Client: Which surface of this bacteriophage protein does the nanobody cover?

The target sequence is MITQTQVDEMKRRLKIFHTFEDDHIKSLVEQSYEDIKYRCQDFVVGANVRGTELVYERTRYAYNDALEYFYENFLPQITSFALENMKEVDYEERL

The starting nanobody is EVQLVESGGGLVQAGGSLRLSCVASGIDIGTHLMAWYRQPPGNERDWVATIHGDTLKYADSVKGRFTVSRDNAKNTLYLQMNSLEPEDTATYYCWDFQTDIWGQGTLVTVSS

Modelled complex:
């Protein structure tokens, strides 16, 4: 779940000092989390340092209209995170 | 264009074996993170195995029974499945992490 904590950190990285874009930035952070989760599987934003950093970097690219370059520029970091994080989806005893 | 084509699925009795193939074009599988996923009937896709460089990782449910490998000369990814159980019944997909391209899938049915 993306909270104001992540939005505030993203605003610091973007050097934004107003609140007019908070909903937009939150939406971009949420979209980035879902995209990284899709590629690399689920993790806890704010707790998983590597996954959280990827979320912030993807958001920075999206905010600056450069999203098409994110995977190209961060492919080694994304690949390394995916290798570490891949797991079965909640495979506990069924039923 | 990147294309992945799985084959080798079929009907097999419990305890049997199958080898799945995934032939790739448009990428060099030797430098990509490649994975096998499976989708049991009525369920979501679930991770099975990953190969990247010399690193191999397996889901706990398949460890010791399944082996992922590749033949770089044929640009082909393999999944050797031994000691098959009815719970292994699924459509098996190969996936290229870097391009986010999936194969069309190959059906494996394990009868009891």
């Amino acid at each position: 779940m993306i909270t104001q904590t992540q939005v505030d950190e993203m605003k610091r990285r973007l050097k934004i000092f107003h609140t007019f874009e908070d909903d937009h930035i939150k939406s971009l952070v949420e979209q980035s989390y879902e995209d990284i989760k899709y590629r690399c599987q689920d993790f806890v934003v704010g707790a998983n340092v590597r996954g959280t950093e990827l979320v912030y970097e993807r958001t920075r690219y999206a905010y600056n209209d450069a999203l098409e370059y994110f995977y190209e520029n961060f492919l080694p970091q994304i690949t390394s995170f995916a290798l570490e994080n891949m797991k079965e989806v909640d495979y506990e005893e069924r039923l | 264009e990147v294309q992945l084509v799985e084959s080798g699925g079929g009907l097999v009795q419990a305890g049997g074996s199958l080898r799945l193939s995934c032939v790739a074009s448009g990428i060099d599988i030797g430098t990509h993170l490649m994975a096998w996923y499976r989708q049991p009937p009525g369920n979501e896709r679930d991770w099975v195995a990953t190969i990247h460089g010399d690193t191999l990782k397996y889901a706990d449910s398949v460890k010791g029974r399944f082996t992922v490998s590749r033949d770089n000369a044929k640009n082909t990814l393999y999944l050797q499945m031994n000691s098959l159980e009815p719970e292994d019944t699924a459509t098996y997909y190969c996936w290229d992490f870097q391009t986010d391209i999936w194969g069309q899938g190959t059906l494996v049915t394990v009868s009891s």

Consultant: It covers a largely helical face and the adjoining loops. The target's Leu75, Ile78, Thr79, Ala82, Leu83 and Met86 form a mostly nonpolar strip, bordered by Tyr38, Arg39 and Glu88. All structures and binding effects here are computed, not measured. Numbering runs sequentially along each chain, without an antibody scheme.

Client: What happens with nanobody His32 to Arg in CDR1 and His52 to Tyr in CDR2?

Consultant: His32 has no stable partner, while His52 rests on the target's Thr79 and Leu83. The pair is predicted to be beneficial, and this mutant becomes the current lead. Tyr52 keeps the same partners and Arg32 finds none. The larger ring may cover the patch better, but neither mutation is tested alone.

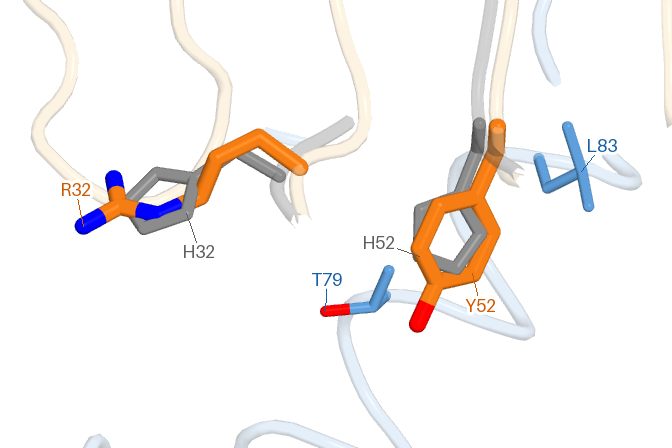
His52 to Tyr and His32 to Arg, with old side chains gray, new ones orange, and target Thr79 and Leu83 blue. Each close-up shows one of several predicted models, with close polar atoms joined by dashes; a bond that most other predictions lack is treated as absent in the text.

Client: From there, what about Leu33 to Gln, Thr50 to Tyr, Tyr52 to Arg and Asp100 to Trp?

Consultant: Leu33 and Tyr52 share target Thr79 and Leu83, Thr50 touches target Met86, and Asp100 in CDR3 hydrogen-bonds to target Tyr38 and leans on Arg39. The modelled interface deteriorates sharply. No reliable pose emerges, so I can only suspect that polar groups on the nonpolar strip, plus extra bulk, spoil the fit.

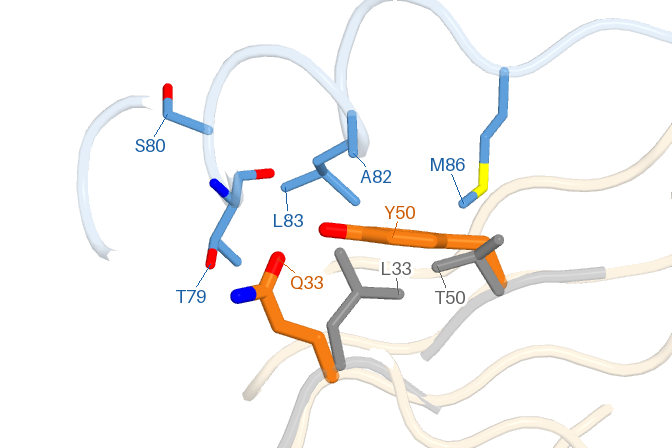
Leu33 to Gln and Thr50 to Tyr, overlaid on the earlier pose near target Thr79, Leu83 and Met86.

Client: And Thr55 to Ile in CDR2, with Phe97 to Leu, Gln98 to Val and Thr99 to Arg in CDR3?

Consultant: Thr55 touches target Leu83, Gln98 touches target Leu75, and Thr99 is free. Phe97 spans target Arg39, Cys40, Ile78, Thr79 and Ala82, its backbone bonding to Arg39. Computed binding goes up, and all four join the current lead.

Ile55 stays on Leu83, while Leu97 keeps the backbone bond and lies against target Arg39 and Met86. Val98 adds its own backbone bond to Arg39 and nestles among target Tyr71, Leu75 and Ile78. Arg99 and Arg32 both form salt bridges with target Glu72, and Arg32 also reaches Leu75. Better nonpolar packing and charge pairing probably outweigh the framework's lost hydrogen bonds to target Gln41 and Val89.

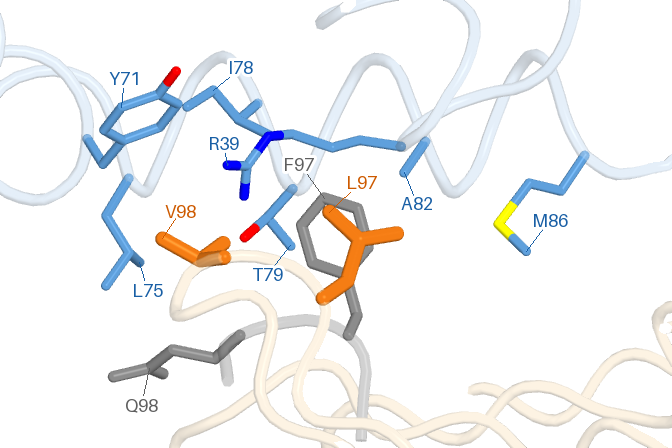
Phe97 to Leu and Gln98 to Val among target Arg39, Tyr71, Leu75, Ile78 and Met86.

Client: How do Tyr52 to Lys and Val98 to His fare?

Consultant: Tyr52 covers target Thr79 and Leu83, and Val98 sits in the target's Tyr71, Leu75 and Ile78 cluster. The modelled interaction gets much weaker. Lys52 retains only Thr79, His98 retains only Leu75 and loses its backbone bond, and nanobody Arg32 lets go. Both patches seem to suit less polar side chains.

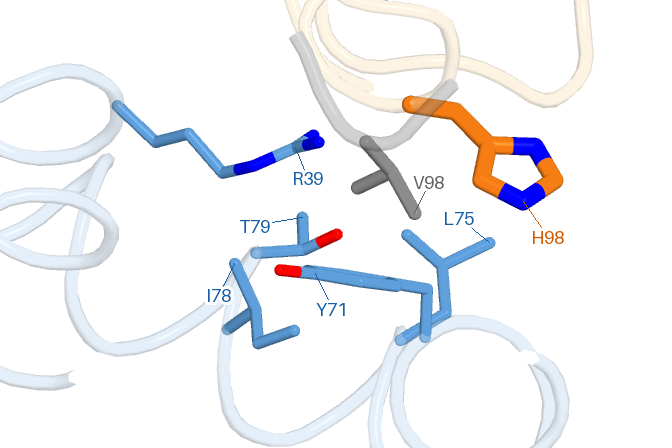
Val98 to His beside target Arg39, Tyr71, Leu75 and Ile78.

Client: What does Val98 to Asp do alone?

Consultant: Valine supplies that cluster packing and a backbone bond to target Arg39. Replacing it is predicted to be strongly deleterious. Asp98 keeps the bond but touches only Leu75 within the cluster, and Arg32 leaves target Glu72 and Leu75. A carboxylate is probably costly to bury there, especially near a glutamate.

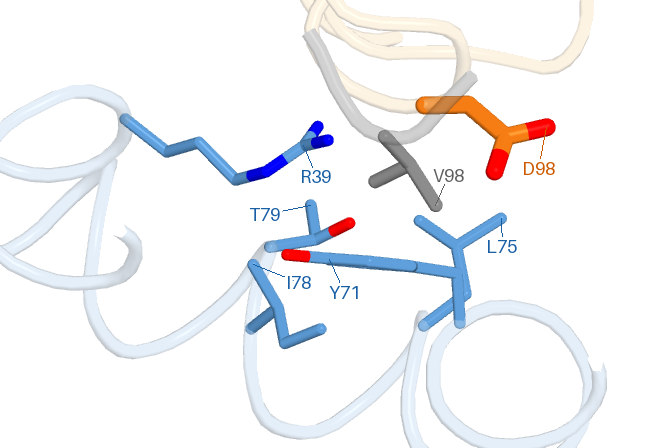
Val98 to Asp with target Arg39, Tyr71, Leu75 and Ile78.

Client: Suppose we take Tyr52 to Phe and Arg99 to Lys?

Consultant: Tyr52 lies on target Thr79 and Leu83, and Arg99 pairs with target Glu72. This mutant is predicted to be neutral, so the current lead stays. Both replacements keep those contacts, suggesting that the tyrosine hydroxyl is dispensable and either positive side chain can serve.

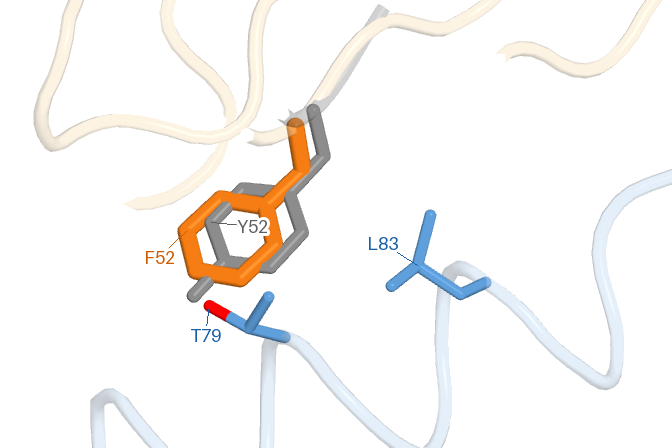
Tyr52 to Phe against target Thr79 and Leu83.

Client: What of Arg32 to Tyr, Gly53 to Glu, Ile55 to Val and Leu97 to Phe?

Consultant: Arg32 engages target Glu72 and Leu75, Gly53 has no partner, Ile55 touches target Leu83, and Leu97 meets target Arg39 and Met86. Computed binding goes down. Tyr32 keeps Leu75, Glu53 stays free, Val55 keeps Leu83, and Phe97 trades Met86 for its original contacts. Both salt bridges to Glu72 disappear, which may contribute.

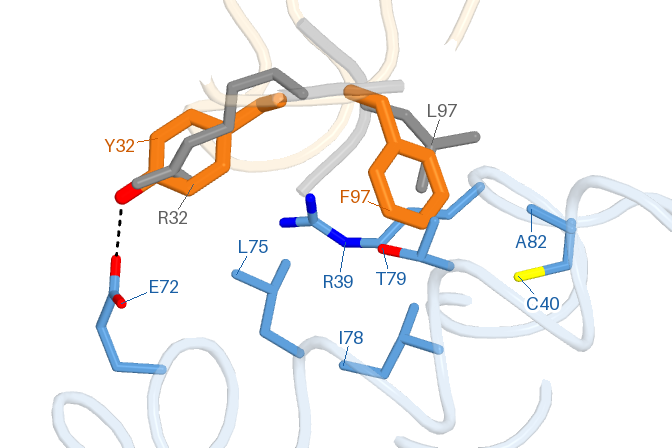
Leu97 to Phe and Arg32 to Tyr near target Arg39, Glu72, Leu75 and Ile78.

Client: And just Ile55 to Val with Leu97 to Phe?

Consultant: Again, Ile55 starts on target Leu83, and Leu97 on target Arg39 and Met86. The pair is predicted to be very harmful, and its placement is too uncertain to read contacts from. Phenylalanine may fit the remodelled CDR3 poorly, though that doesn't explain why the previous mutant, carrying both mutations, suffers less.

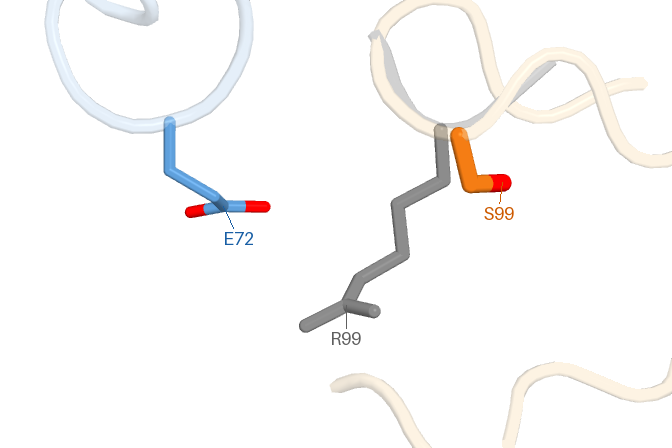
Leu97 to Phe near target Arg39, Ile78, Ala82 and Met86.

Client: What about Leu97 to Phe with Arg99 to Thr?

Consultant: Before that comes Arg99 to Ser alone, which belongs just ahead of the pair we have discussed and is compared with the same current lead. Arg99 forms a salt bridge with target Glu72. With serine, computed binding falls steeply. Ser99 only grazes target Arg39, while nanobody Tyr37 and Trp47 leave target Met86 and Trp95 leaves target Tyr38. A long, positive side chain here may help seat the wider interface.

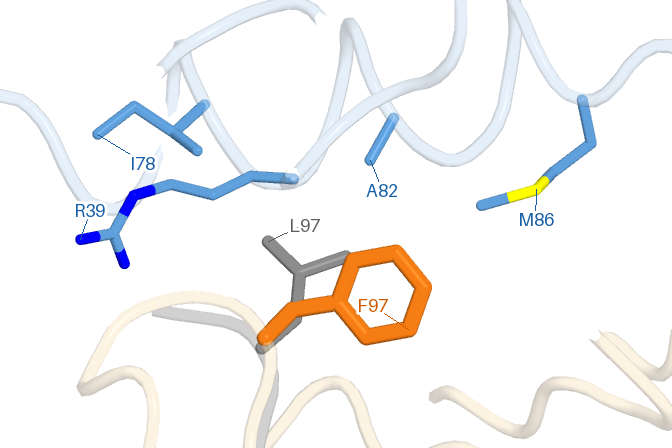
Leu97 to Phe with target Arg39, Ile78, Ala82 and Met86.

Client: Then Leu97 to Phe with Arg99 to Thr?

Consultant: Leu97 contacts target Arg39 and Met86, and Arg99 holds target Glu72. The modelled interface deteriorates badly. Phe97 regains its broad contacts, but Thr99 has no steady partner and nanobody Arg32 disengages. The ring's extra contacts apparently cannot make up for the lost charge pairing.

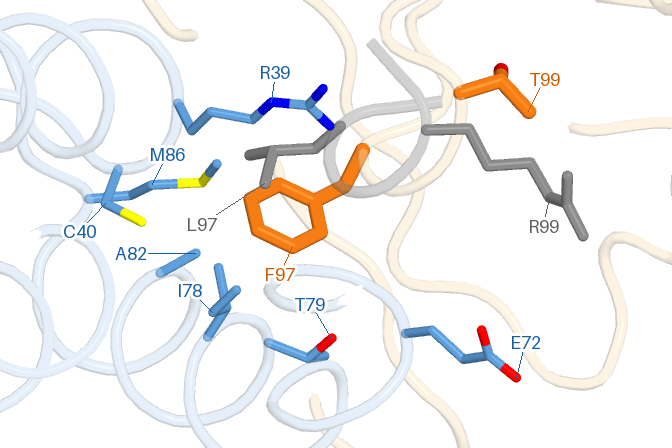
Leu97 to Phe and Arg99 to Thr near target Arg39, Glu72, Ile78 and Met86.

Client: How about Tyr52 to Phe with Val98 to Tyr?

Consultant: Tyr52 touches target Thr79 and Leu83, and Val98 occupies the nonpolar cluster. The modelled interaction gets far weaker. Phe52 keeps its partners. Tyr98 reaches target Tyr71, Glu72 and Leu75 but loses Ile78 and the backbone bond, and nanobody Arg32 detaches. Since Phe52 is tolerated in another mutant, excess bulk at 98 is the likelier cause.

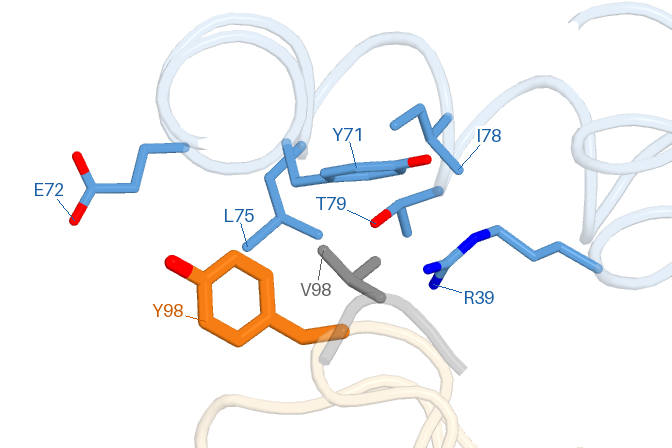
Val98 to Tyr among target Arg39, Tyr71, Glu72, Leu75 and Ile78.

Client: And Val98 to Ala with Asp100 to Asn?

Consultant: Val98 fills that same cluster, while Asp100 hydrogen-bonds to target Tyr38. Together the mutations are predicted to be highly deleterious. Ala98 no longer reaches target Tyr71 or Ile78, Asn100 touches target Tyr38 and Arg39 without the hydrogen bond, and nanobody Arg32 loses its contacts. Alanine looks too small, though either mutation could be responsible.

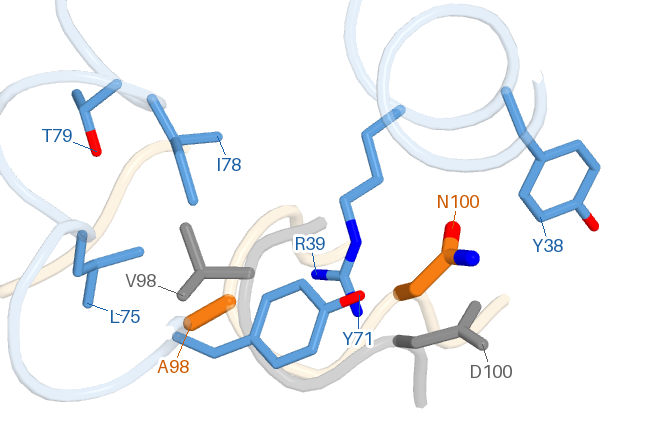
Val98 to Ala and Asp100 to Asn beside target Tyr38, Arg39, Tyr71, Leu75 and Ile78.

Client: What follows from Tyr52 to Thr and Arg99 to Tyr?

Consultant: Tyr52 covers target Thr79 and Leu83, and Arg99 bridges to target Glu72. Computed binding drops. Thr52 keeps both partners, but Tyr99 finds none, and nanobody Leu33 and Val98 slip off target Leu83 and Tyr71 respectively. Losing the positive charge plausibly matters, as may the smaller side chain at 52.

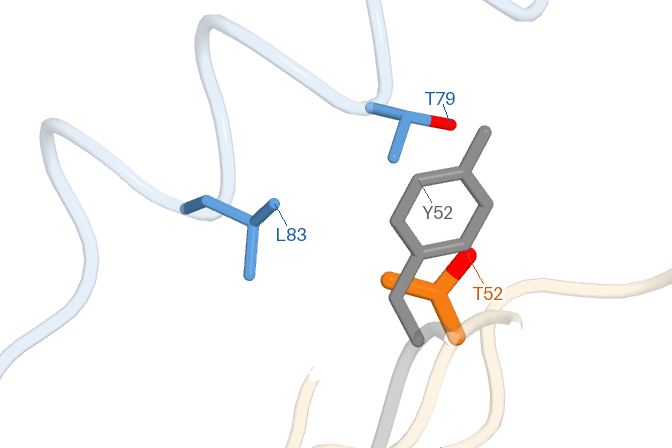
Tyr52 to Thr beside target Thr79 and Leu83.

Client: Consider Arg32 to Asn, Ile55 to Phe, Trp95 to Tyr and Asp100 to Trp.

Consultant: Arg32 holds target Glu72 and Leu75, Ile55 meets target Leu83, and CDR3's Trp95 and Asp100 both contact target Tyr38, with Trp95 also on Arg39. This mutant is predicted to be severely harmful. It has no dependable pose, so blaming the removed charges or the reshaped packing is guesswork.

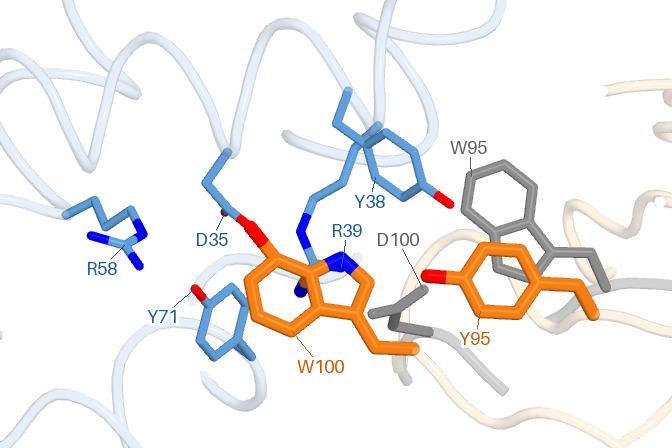
Asp100 to Trp and Trp95 to Tyr near target Asp35, Tyr38 and Arg39.

Client: What about Thr31 to Asp in CDR1?

Consultant: Thr31 has no lasting contact with the target. The modelled interface improves, and Asp31 enters the current lead. It has no steady partner either, and Arg99 actually loses its salt bridge to target Glu72. The contacts don't explain the gain, but they suggest that this particular bridge is not indispensable.

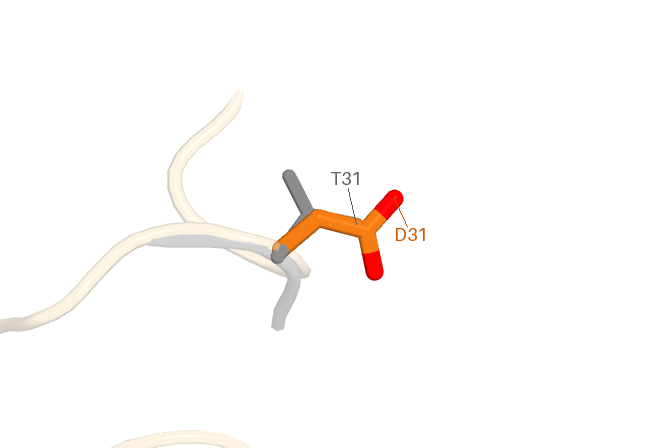
Thr31 to Asp, with no target residue close enough to draw.

Client: And Arg32 to Lys, Ala59 to Arg, Val98 to Leu and Asp100 to Met?

Consultant: Arg32 engages target Glu72 and Leu75, Ala59 in CDR2 touches target Glu88, Val98 fills its cluster, and Asp100 bonds to target Tyr38. Computed binding goes down sharply. Arg59 gains a salt bridge to Glu88, but nanobody Ser61 loses its hydrogen bonds there. Lys32 is unengaged, Leu98 misses target Tyr71 and Ile78, and Met100 lacks the Tyr38 bond. The new bridge seemingly cannot repay those losses.

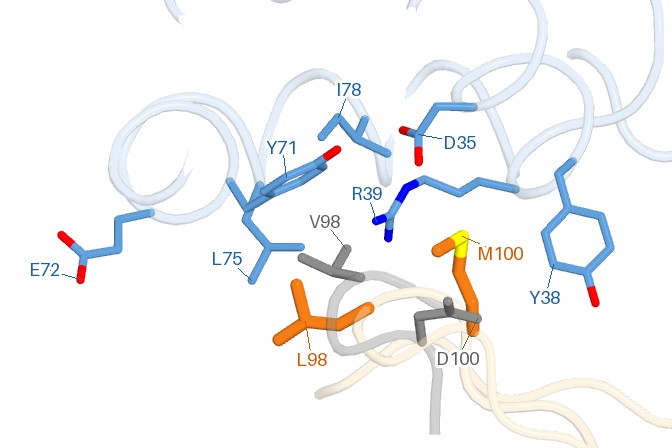
Val98 to Leu and Asp100 to Met near target Tyr38, Arg39, Tyr71, Leu75 and Ile78.

Client: Which design comes out best overall?

Consultant: The one carrying Thr31 to Asp, His32 to Arg, His52 to Tyr, Thr55 to Ile, Phe97 to Leu, Gln98 to Val and Thr99 to Arg. Its predicted binding is far better than the starting nanobody's, and its interface is modelled with confidence.

Its sequence is EVQLVESGGGLVQAGGSLRLSCVASGIDIGDRLMAWYRQPPGNERDWVATIYGDILKYADSVKGRFTVSRDNAKNTLYLQMNSLEPEDTATYYCWDLVRDIWGQGTLVTVSS

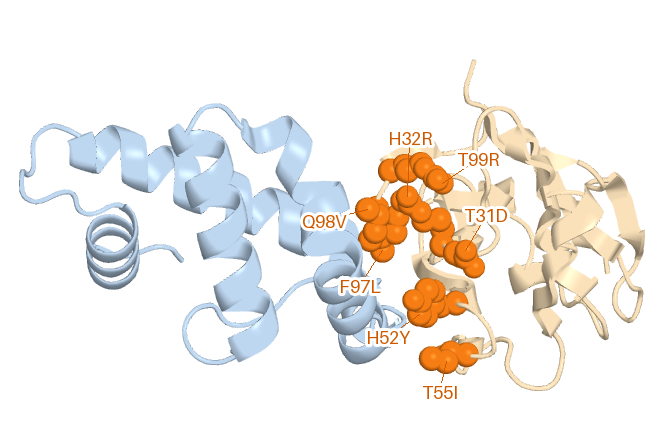
The whole final complex, with the target pale blue, the nanobody pale orange and mutated side chains as orange spheres.

Client: So what does this target want from a binder?

Consultant: The predictions favor a compact, branched valine at nanobody position 98 against target Tyr71, Leu75 and Ile78, with leucine at 97 and both backbones bonding to target Arg39. They favor positive charge near target Glu72, from Arg32 and from arginine or lysine at 99. Around target Thr79 and Leu83, they favor Leu33, Ile55 and tyrosine or phenylalanine at 52.

The best model also keeps Trp95, Asp100 and Trp102 on target Tyr38, framework Tyr37 and Trp47 on target Met86, and Ser61 bonded to target Glu88. Asp31 is favored for reasons that remain unclear. The predictions argue against charged, larger or smaller residues at 98, uncharged ones at 99, and restoring Phe97 in the remodelled loop, although much of that evidence comes from combined mutations.